Mutating a nanobody against a Bacillaceae minor capsid protein

The target is a minor capsid protein from Bacillaceae, possibly a single domain of it.

Target sequence: MIRSIPLSLLVHEVTYEEYLENERYGETYAQPVTIKKVRMEPVLSQQQRTSATVREQSMDRYILFFDMTHSEPKVQFKEKSKVTFNGQTYTVSKVSEVYAFSTIPHHIEVMLA

Starting nanobody, numbered sequentially rather than by an antibody scheme: EVQLVESGGGLVQPGGSLRLSCAASGFRIGLNTAIGWVRRAPGKGEELVARLSIIFEDTSYADSVKGRFTISADISKNTAYLQMNSLRVEDTAVYYCAKGKSRFPDPDDDFEYWGQGTLVTVSS

The predicted pose of the binder on its target:
């Protein structure tokens, strides 16, 4: 039996700013929305860092899990939008809807860079 | 490099309990992870003991262990567990932790990474 993401794992909040493309004024963003009861999971990146000439900047990638049962408010995620978590801002690079046996998604996975 | 390292095996009397741990490195145990425990007893083939698909909160167990064993994971410790209660002599085996190829709850799914195993001996 496929259930919603366990509520006990949905312990994070993020701020989401939808990307708004405007040919005349360039990139703009909608008013921030706080999204509750989500899960931010880091993606293990291949460790690097032996170059002495590169000031290390290792930017952790994350997957934001949005559960259609528990996460609130409902948001239609859009590529190039901004997600802020614990004071750090990420860009939405990919949005994947994951279905089980329903016409609505079980959850949304948002790849952040 | 991906590794799974089991621990917590040993000698225990029938009726006793053990908790096996499976520490992962080289990947994160997270919502998109399925973890299984497989055992191999002397002279017998492999038996899938338990499987957990975390994002779906789905567990499955072999009939021989239902009600006695519990699979779980602690994402914050990057570790999976097998709690084994009411142990019997026939539970004697090497227990392997394995990462599923798929996050979906399919007991026929293969595993892509395996640990080295930990020996559990149940004997008087």
């Amino acid at each position: 039996m496929i259930r919603s993401i366990p509520l006990s794992l949905l312990v994070h909040e993020v701020t989401y700013e939808e990307y708004l493309e405007n040919e005349r004024y360039g990139e703009t963003y909608a008013q921030p929305v706080t999204i509750k009861k989500v899960r931010m999971e880091p993606v293990l990146s291949q460790q690097q860092r032996t170059s002495a000439t590169v000031r290390e900047q290792s930017m952790d990638r994350y997957i934001l899990f949005f559960d259609m049962t528990h996460s609130e408010p409902k948001v239609q995620f859009k590529e190039k939008s901004k997600v802020t978590f614990n004071g750090q801002t990420y860009t939405v690079s990919k949005v994947s809807e994951v279905y089980a046996f329903s016409t609505i998604p079980h959850h949304i996975e948002v790849m952040l860079a | 490099e991906v590794q799974l390292v089991e621990s917590g095996g040993g000698l225990v009397q029938p009726g006793g309990s053990l908790r096996l741990s499976c520490a992962a490195s080289g990947f994160r145990i997270g919502l998109n992870t399925a973890i299984g425990w497989v055992r191999r007893a002397p002279g017998k083939g492999e038996e899938l003991v338990a499987r957990l698909s975390i994002i779906f909160e789905d567990t499955s167990y072999a009939d021989s262990v239902k009600g006695r064993f519990t699979i779980s994971a602690d994402i914050s410790k990057n570790t999976a567990y097998l709690q084994m209660n009411s142990l019997r002599v026939e539970d004697t085996a090497v227990y392997y932790c394995a990462k599923g190829k798929s996050r979906f709850p399919d007991p026929d799914d293969d595993f892509e990474y395996w640990g080295q195993g930990t020996l559990v001996t149940v004997s008087s």

All structures and binding outcomes here are predictions, with no experimental measurements behind them.

Q: Binder I55, in CDR2, rests against target I5, F65 and H107. What does I55H do?

A: Predicted affinity falls, and the variant has no reliable modelled pose. Histidine is flatter and more polar than isoleucine, so it probably suits this largely hydrophobic patch less well. The starting design remains the incumbent, the best so far and the basis for the next variant.

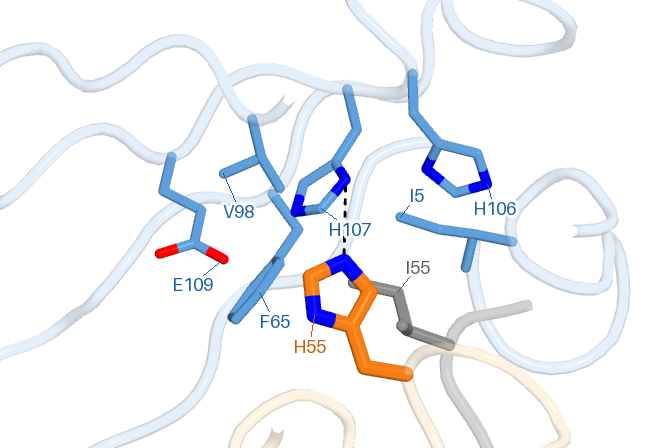
I55H near target I5, F65 and H107, with the old side chain gray, the new one orange and target residues blue. Here and below, any dashes link polar atoms that lie close in one sampled model; only those that persist from model to model count as bonds in the text.

Q: In CDR2, binder I54 grazes target P6 and L9, while binder F56 lies against target I2 and H106. How does I54M/F56S fare?

A: Predicted affinity holds about steady, and the incumbent stays. Binder M54 brushes target L9, and binder S56 meets target R3. Elsewhere, binder D58 gains a salt bridge to target R3 and binder F104 reaches target I2 and A100, while binder I75 leaves target L9. The new contacts may offset the loss of the aromatic ring.

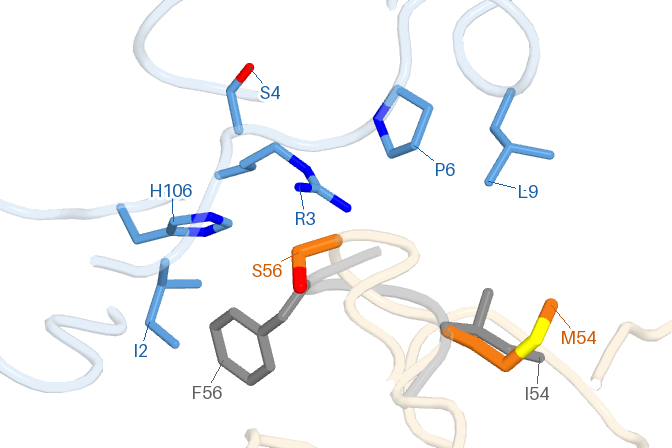
I54M/F56S with target I2, R3, P6, L9 and H106.

Q: In CDR1, binder R28 only skims target P42. Binder L31 nestles among target I5, L9, R39, E41 and F65, with a backbone hydrogen bond to that glutamate. What follows from R28T/L31K?

A: The pair lowers predicted affinity, and no dependable pose emerges. Placing a charged lysine among hydrophobic residues and near target R39 is a plausible cause, though the two mutations are not tested separately.

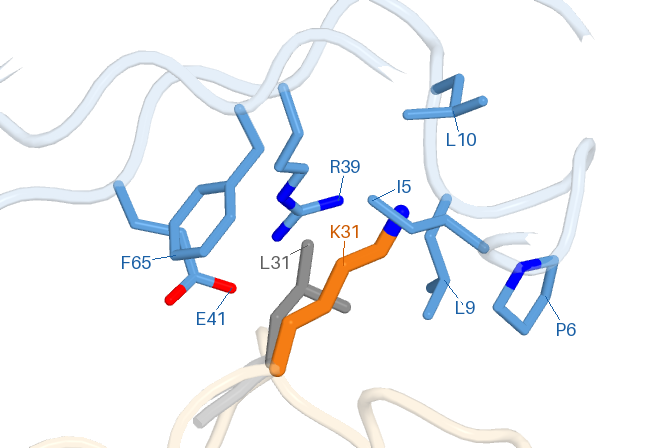
L31K laid onto the earlier design's pose, among target I5, L9, R39, E41 and F65.

Q: F56Y adds a hydroxyl to the CDR2 ring that contacts target I2 and H106. What is the effect?

A: Predicted affinity falls. The variant cannot be placed on the target with confidence, so there are no contacts to explain why such a small addition is costly in this background.

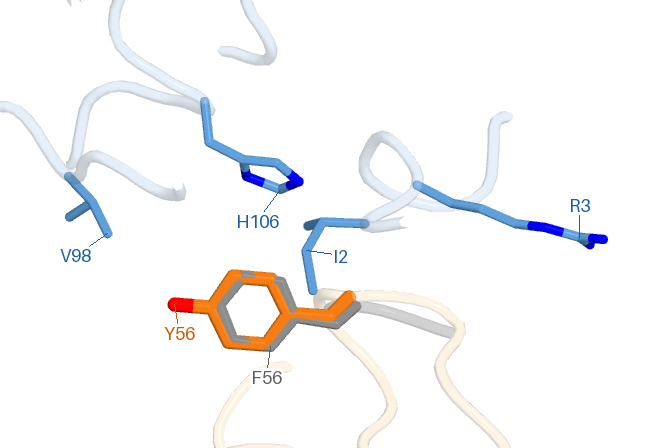
F56Y beside target I2, R3, V98 and H106.

Q: Binder I55 sits on target I5, F65 and H107. Binder R103, in CDR3, touches target V98 and forms a salt bridge with target E109. What happens with I55R/R103N?

A: There is a fall in predicted affinity, and the binding mode is uncertain. Arginine brings charge to a mostly nonpolar patch, and asparagine cannot form a salt bridge, but this variant does not show how much either change matters.

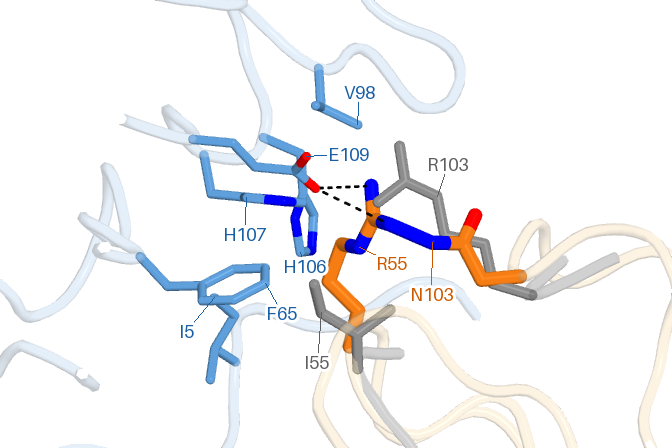
I55R/R103N with target I5, F65, V98, H107 and E109.

Q: In CDR1, binder G30 lightly touches target E41, and binder N32 leans on target F65. How does G30A/N32R compare with the incumbent?

A: Predicted affinity rises sharply, and this variant becomes the incumbent. Binder R32 keeps the contact with target F65 and adds a salt bridge to target E109. Binder A30 still only grazes target E41, while binder D58 gains contact with target M1. Arginine seems well suited here, since its long stem can lie against a ring while its charged tip reaches a carboxylate. Alanine may also steady the loop, so the credit belongs to the pair.

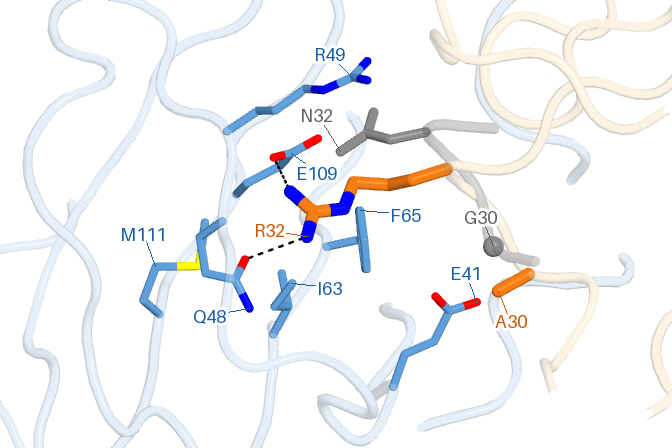
G30A/N32R near target E41, I63, F65 and E109.

Q: With G30A/N32R carried forward, binder L31 still sits among target I5, L9, R39, E41 and F65. What does L31H do?

A: Predicted affinity falls steeply, with no trustworthy pose. A rigid, polar ring is probably a poor substitute for leucine against the hydrocarbon surfaces of this pocket.

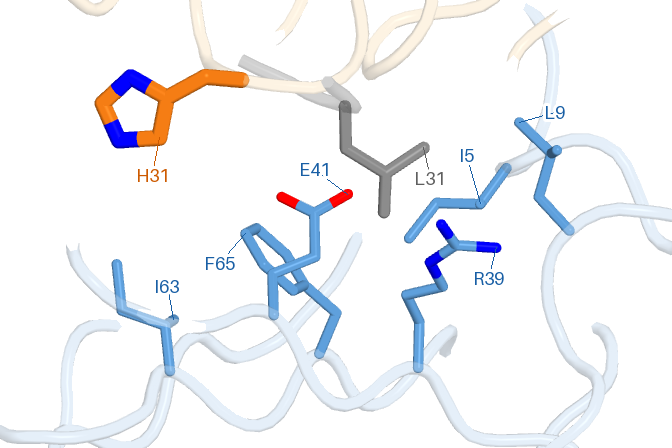
L31H superimposed on the earlier design's pose, with target I5, L9, R39, E41 and F65.

Q: I55M keeps a hydrophobic side chain at the CDR2 position facing target I5, F65 and H107. How does it fare?

A: It brings a large fall in predicted affinity. Binder M55 retains target F65 and H107 but loses target I5. Binder D58 also loses its hydrogen bond and packing with target M1, and binder F104 parts from target V98. Hydrophobicity alone appears insufficient, and the branched shape of isoleucine may help seat the surrounding interface.

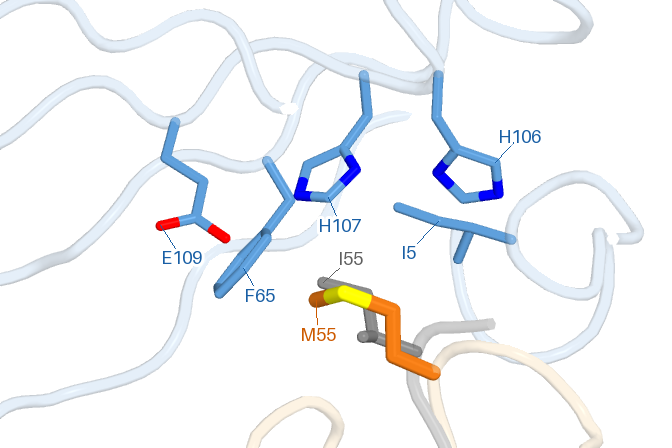
I55M beside target I5, F65 and H107.

Q: Binder A30, in CDR1, makes only glancing contact with target E41. What comes of A30N?

A: Predicted affinity falls a long way, and the model settles on no clear pose. The slight original contact does not explain this. A larger, polar side chain might disturb the loop that positions binder L31 and R32.

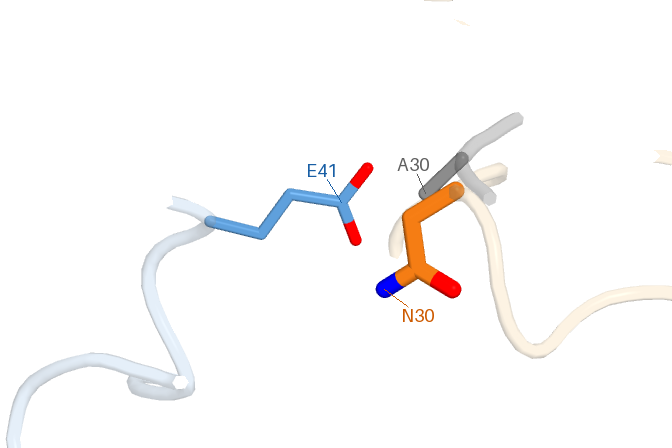
A30N next to target E41.

Q: I55L swaps the binder's isoleucine for its isomer, opposite target I5, F65 and H107. What is the result?

A: The fall in predicted affinity is large, and the pose is unresolved. Leucine has the same atoms but branches one carbon farther from the backbone, which suggests that this site is sensitive to exact shape.

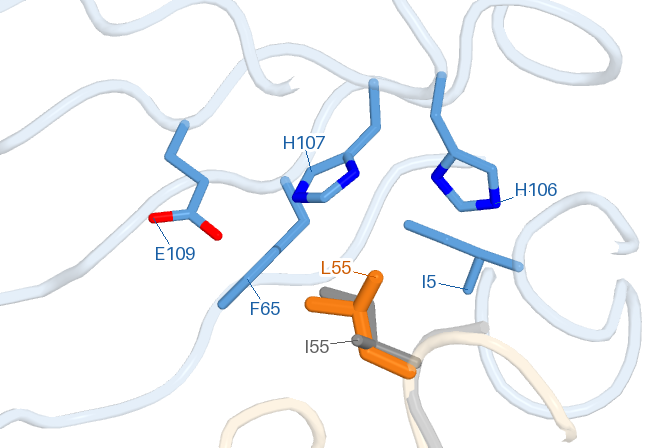
I55L with target I5, F65 and H107.

Q: I55Q puts an amide where binder I55 meets target I5, F65 and H107. How does it compare with the incumbent?

A: Predicted affinity falls. Of those partners, binder Q55 keeps only target H107, although binder R32 picks up target I63. Lost hydrophobic packing is the likely cost. The contacts do not explain why glutamine is penalized less than methionine or leucine.

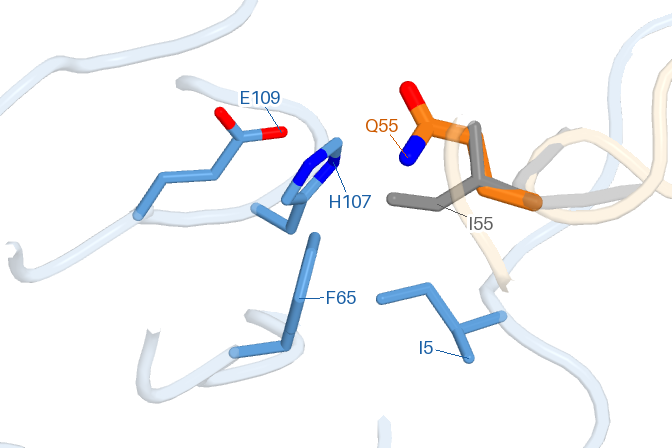
I55Q near target I5, F65, H107 and E109.

Q: Binder L31 is surrounded by target I5, L9, R39, E41 and F65. What is the effect of L31D?

A: Predicted affinity falls far below the incumbent's, and no reliable pose is found. Aspartate is short and charged, so it probably gives up hydrophobic contact and is costly to bury. Target E41 may also repel it, despite the nearby target R39.

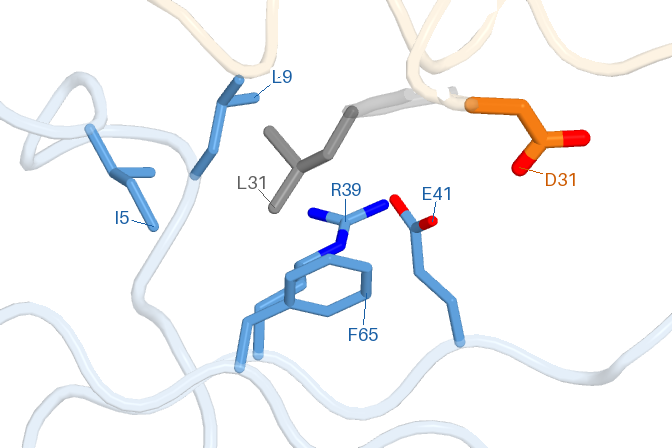
L31D overlaid on the earlier design's pose, with target I5, L9, R39, E41 and F65.

Q: In the incumbent, binder R28 in CDR1 lies against target L44, and binder R103 in CDR3 pairs with target E109. What does R28W/R103W do?

A: Predicted affinity falls heavily. Binder W28 maintains contact with target L44, but binder W103 scarcely reaches target E109, and its salt bridge is gone. One or both bulky rings may be poorly accommodated, so the fall cannot simply be assigned to the missing bridge.

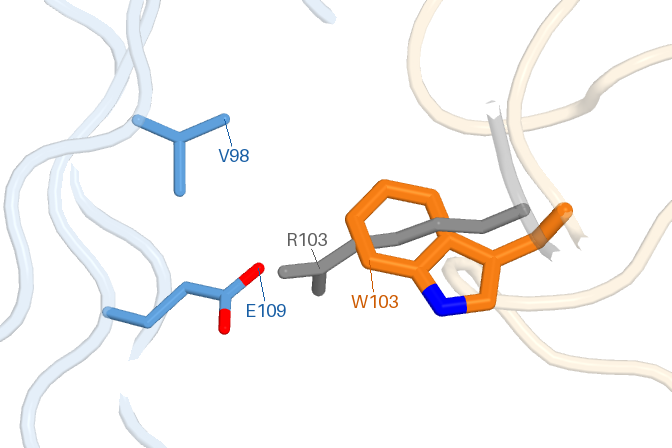
R103W beside target V98 and E109.

Q: Binder D58, in CDR2, rests on target M1 and hydrogen bonds to its backbone. What happens with D58M?

A: This mutation lowers predicted affinity. Binder M58 touches target I2 instead, and the hydrogen bond disappears. The new nonpolar contact apparently does not repay the loss of a polar anchor at the start of the target chain.

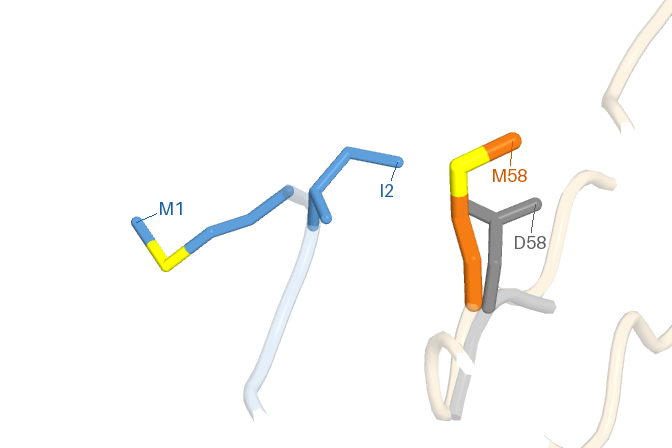
D58M with target M1 and I2.

Q: Binder A30 skims target E41, while binder R32 contacts target F65 and bridges to target E109. How does A30R/R32W fare?

A: Predicted affinity falls sharply, leaving no convincing pose. Tryptophan cannot reproduce the salt bridge, and arginine may be too large for binder position 30, even with a target glutamate nearby. Either or both could be responsible.

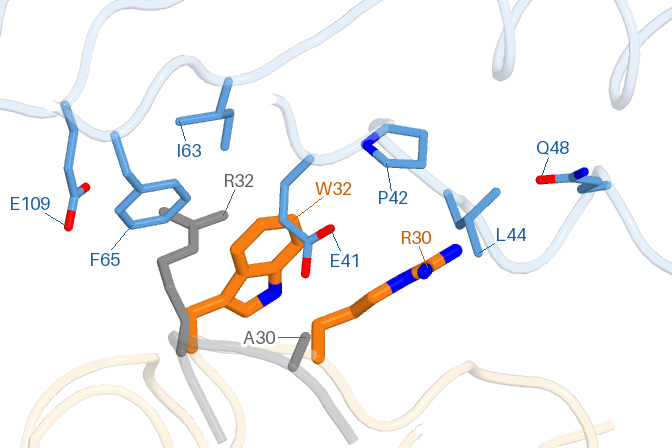
A30R/R32W near target E41, I63, F65 and E109.

Q: Binder L31 occupies the pocket of target I5, L9, R39, E41 and F65. Binder F56 touches target I2 and H106 and shares a backbone-to-backbone hydrogen bond with target R3. What comes of L31Y/F56S?

A: A steep fall in predicted affinity follows, with the pose left uncertain. Because F56S was tolerated alongside I54M, a tyrosine too bulky for the pocket is the likelier cause, though that comparison comes from a different background.

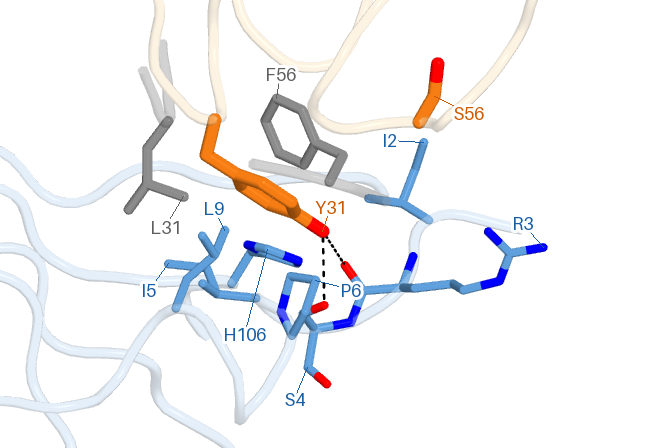
L31Y/F56S with target I2, R3, I5, L9 and H106.

Q: Binder F56 lies on target I2 and H106, with its backbone bonded to that of target R3, and binder R103 forms a salt bridge with target E109. What does F56Y/R103S do?

A: Predicted affinity rises, and both mutations join the incumbent. Binder Y56 keeps the same contacts, while binder S103 has no lasting partner on the target. Binder F104 shifts from target V98 to F101. With binder R32 already paired to target E109, a second arginine may be dispensable, and serine may let CDR3 settle differently. F56Y alone lowered predicted affinity in the starting design, so its effect may depend on context, or R103S may outweigh it.

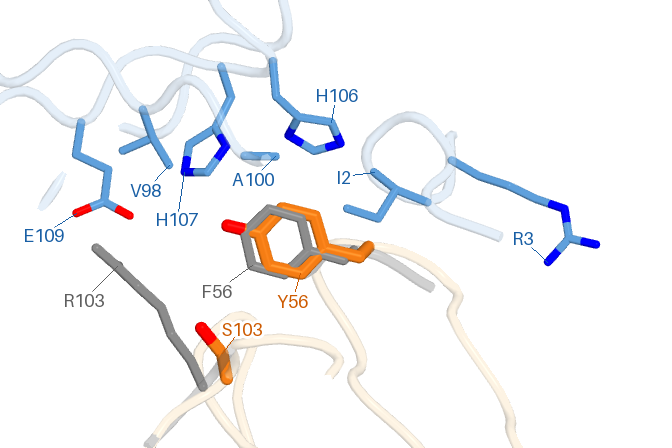
F56Y/R103S with target I2, R3, V98, H106 and E109.

Q: Binder E57, in CDR2, rests against target R3 and P6 and makes a backbone hydrogen bond to that arginine. How does E57H compare with the incumbent?

A: It raises predicted affinity and is carried forward. Binder H57 keeps the same partners and hydrogen bond, and binder F104 gains contact with target I2. The histidine ring may lie more snugly against the arginine and proline, although the unchanged local contacts do not establish why it helps.

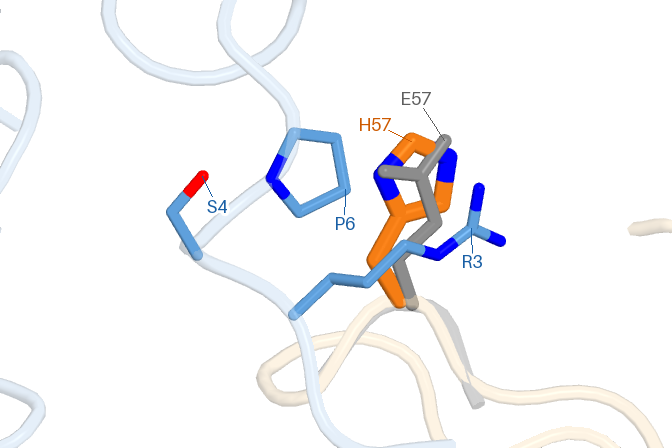
E57H beside target R3, S4 and P6.

The best design overall carries G30A/N32R/F56Y/E57H/R103S. Its predicted affinity is far above that of the start, and its interface is modelled with confidence.

Final sequence: EVQLVESGGGLVQPGGSLRLSCAASGFRIALRTAIGWVRRAPGKGEELVARLSIIYHDTSYADSVKGRFTISADISKNTAYLQMNSLRVEDTAVYYCAKGKSSFPDPDDDFEYWGQGTLVTVSS

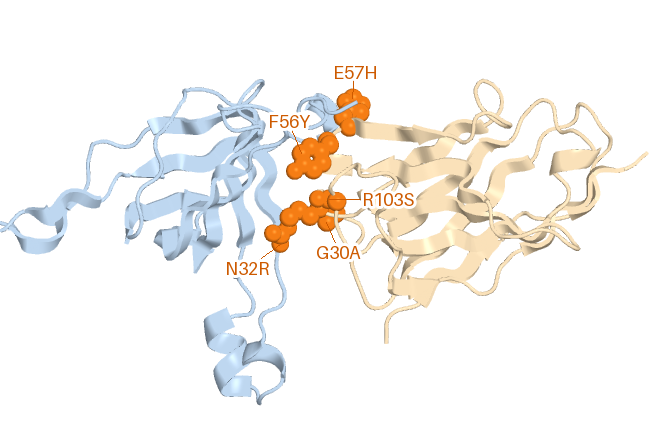
The final complex, with the target pale blue, the binder pale orange and the side chains that differ from the start as orange spheres.

Against this target, the predictions favor a closely fitted hydrophobic center, with binder L31 and I55 both resting on target I5 and F65. Beside them they favor a small alanine at binder position 30 together with arginine at 32, which lies on target F65 and pairs with target E109.

Along the start of the target chain, the favored design places an aromatic ring at binder position 56 against target I2 and H106, histidine at 57 against target R3 and P6, and aspartate at 58 to hydrogen bond with the backbone of target M1. Binder F104, P105 and framework I75 add nonpolar contacts around the edge. Binder position 103 can be a small serine, at least in the company of R32 and Y56.

The predictions argue against charged or aromatic residues at binder position 31 and against every replacement tried at 55, even leucine and methionine. They also disfavor side chains larger than alanine at 30 and methionine at 58. Variants with tryptophan at binder positions 28, 32 or 103 fare poorly too, though none tests that residue alone.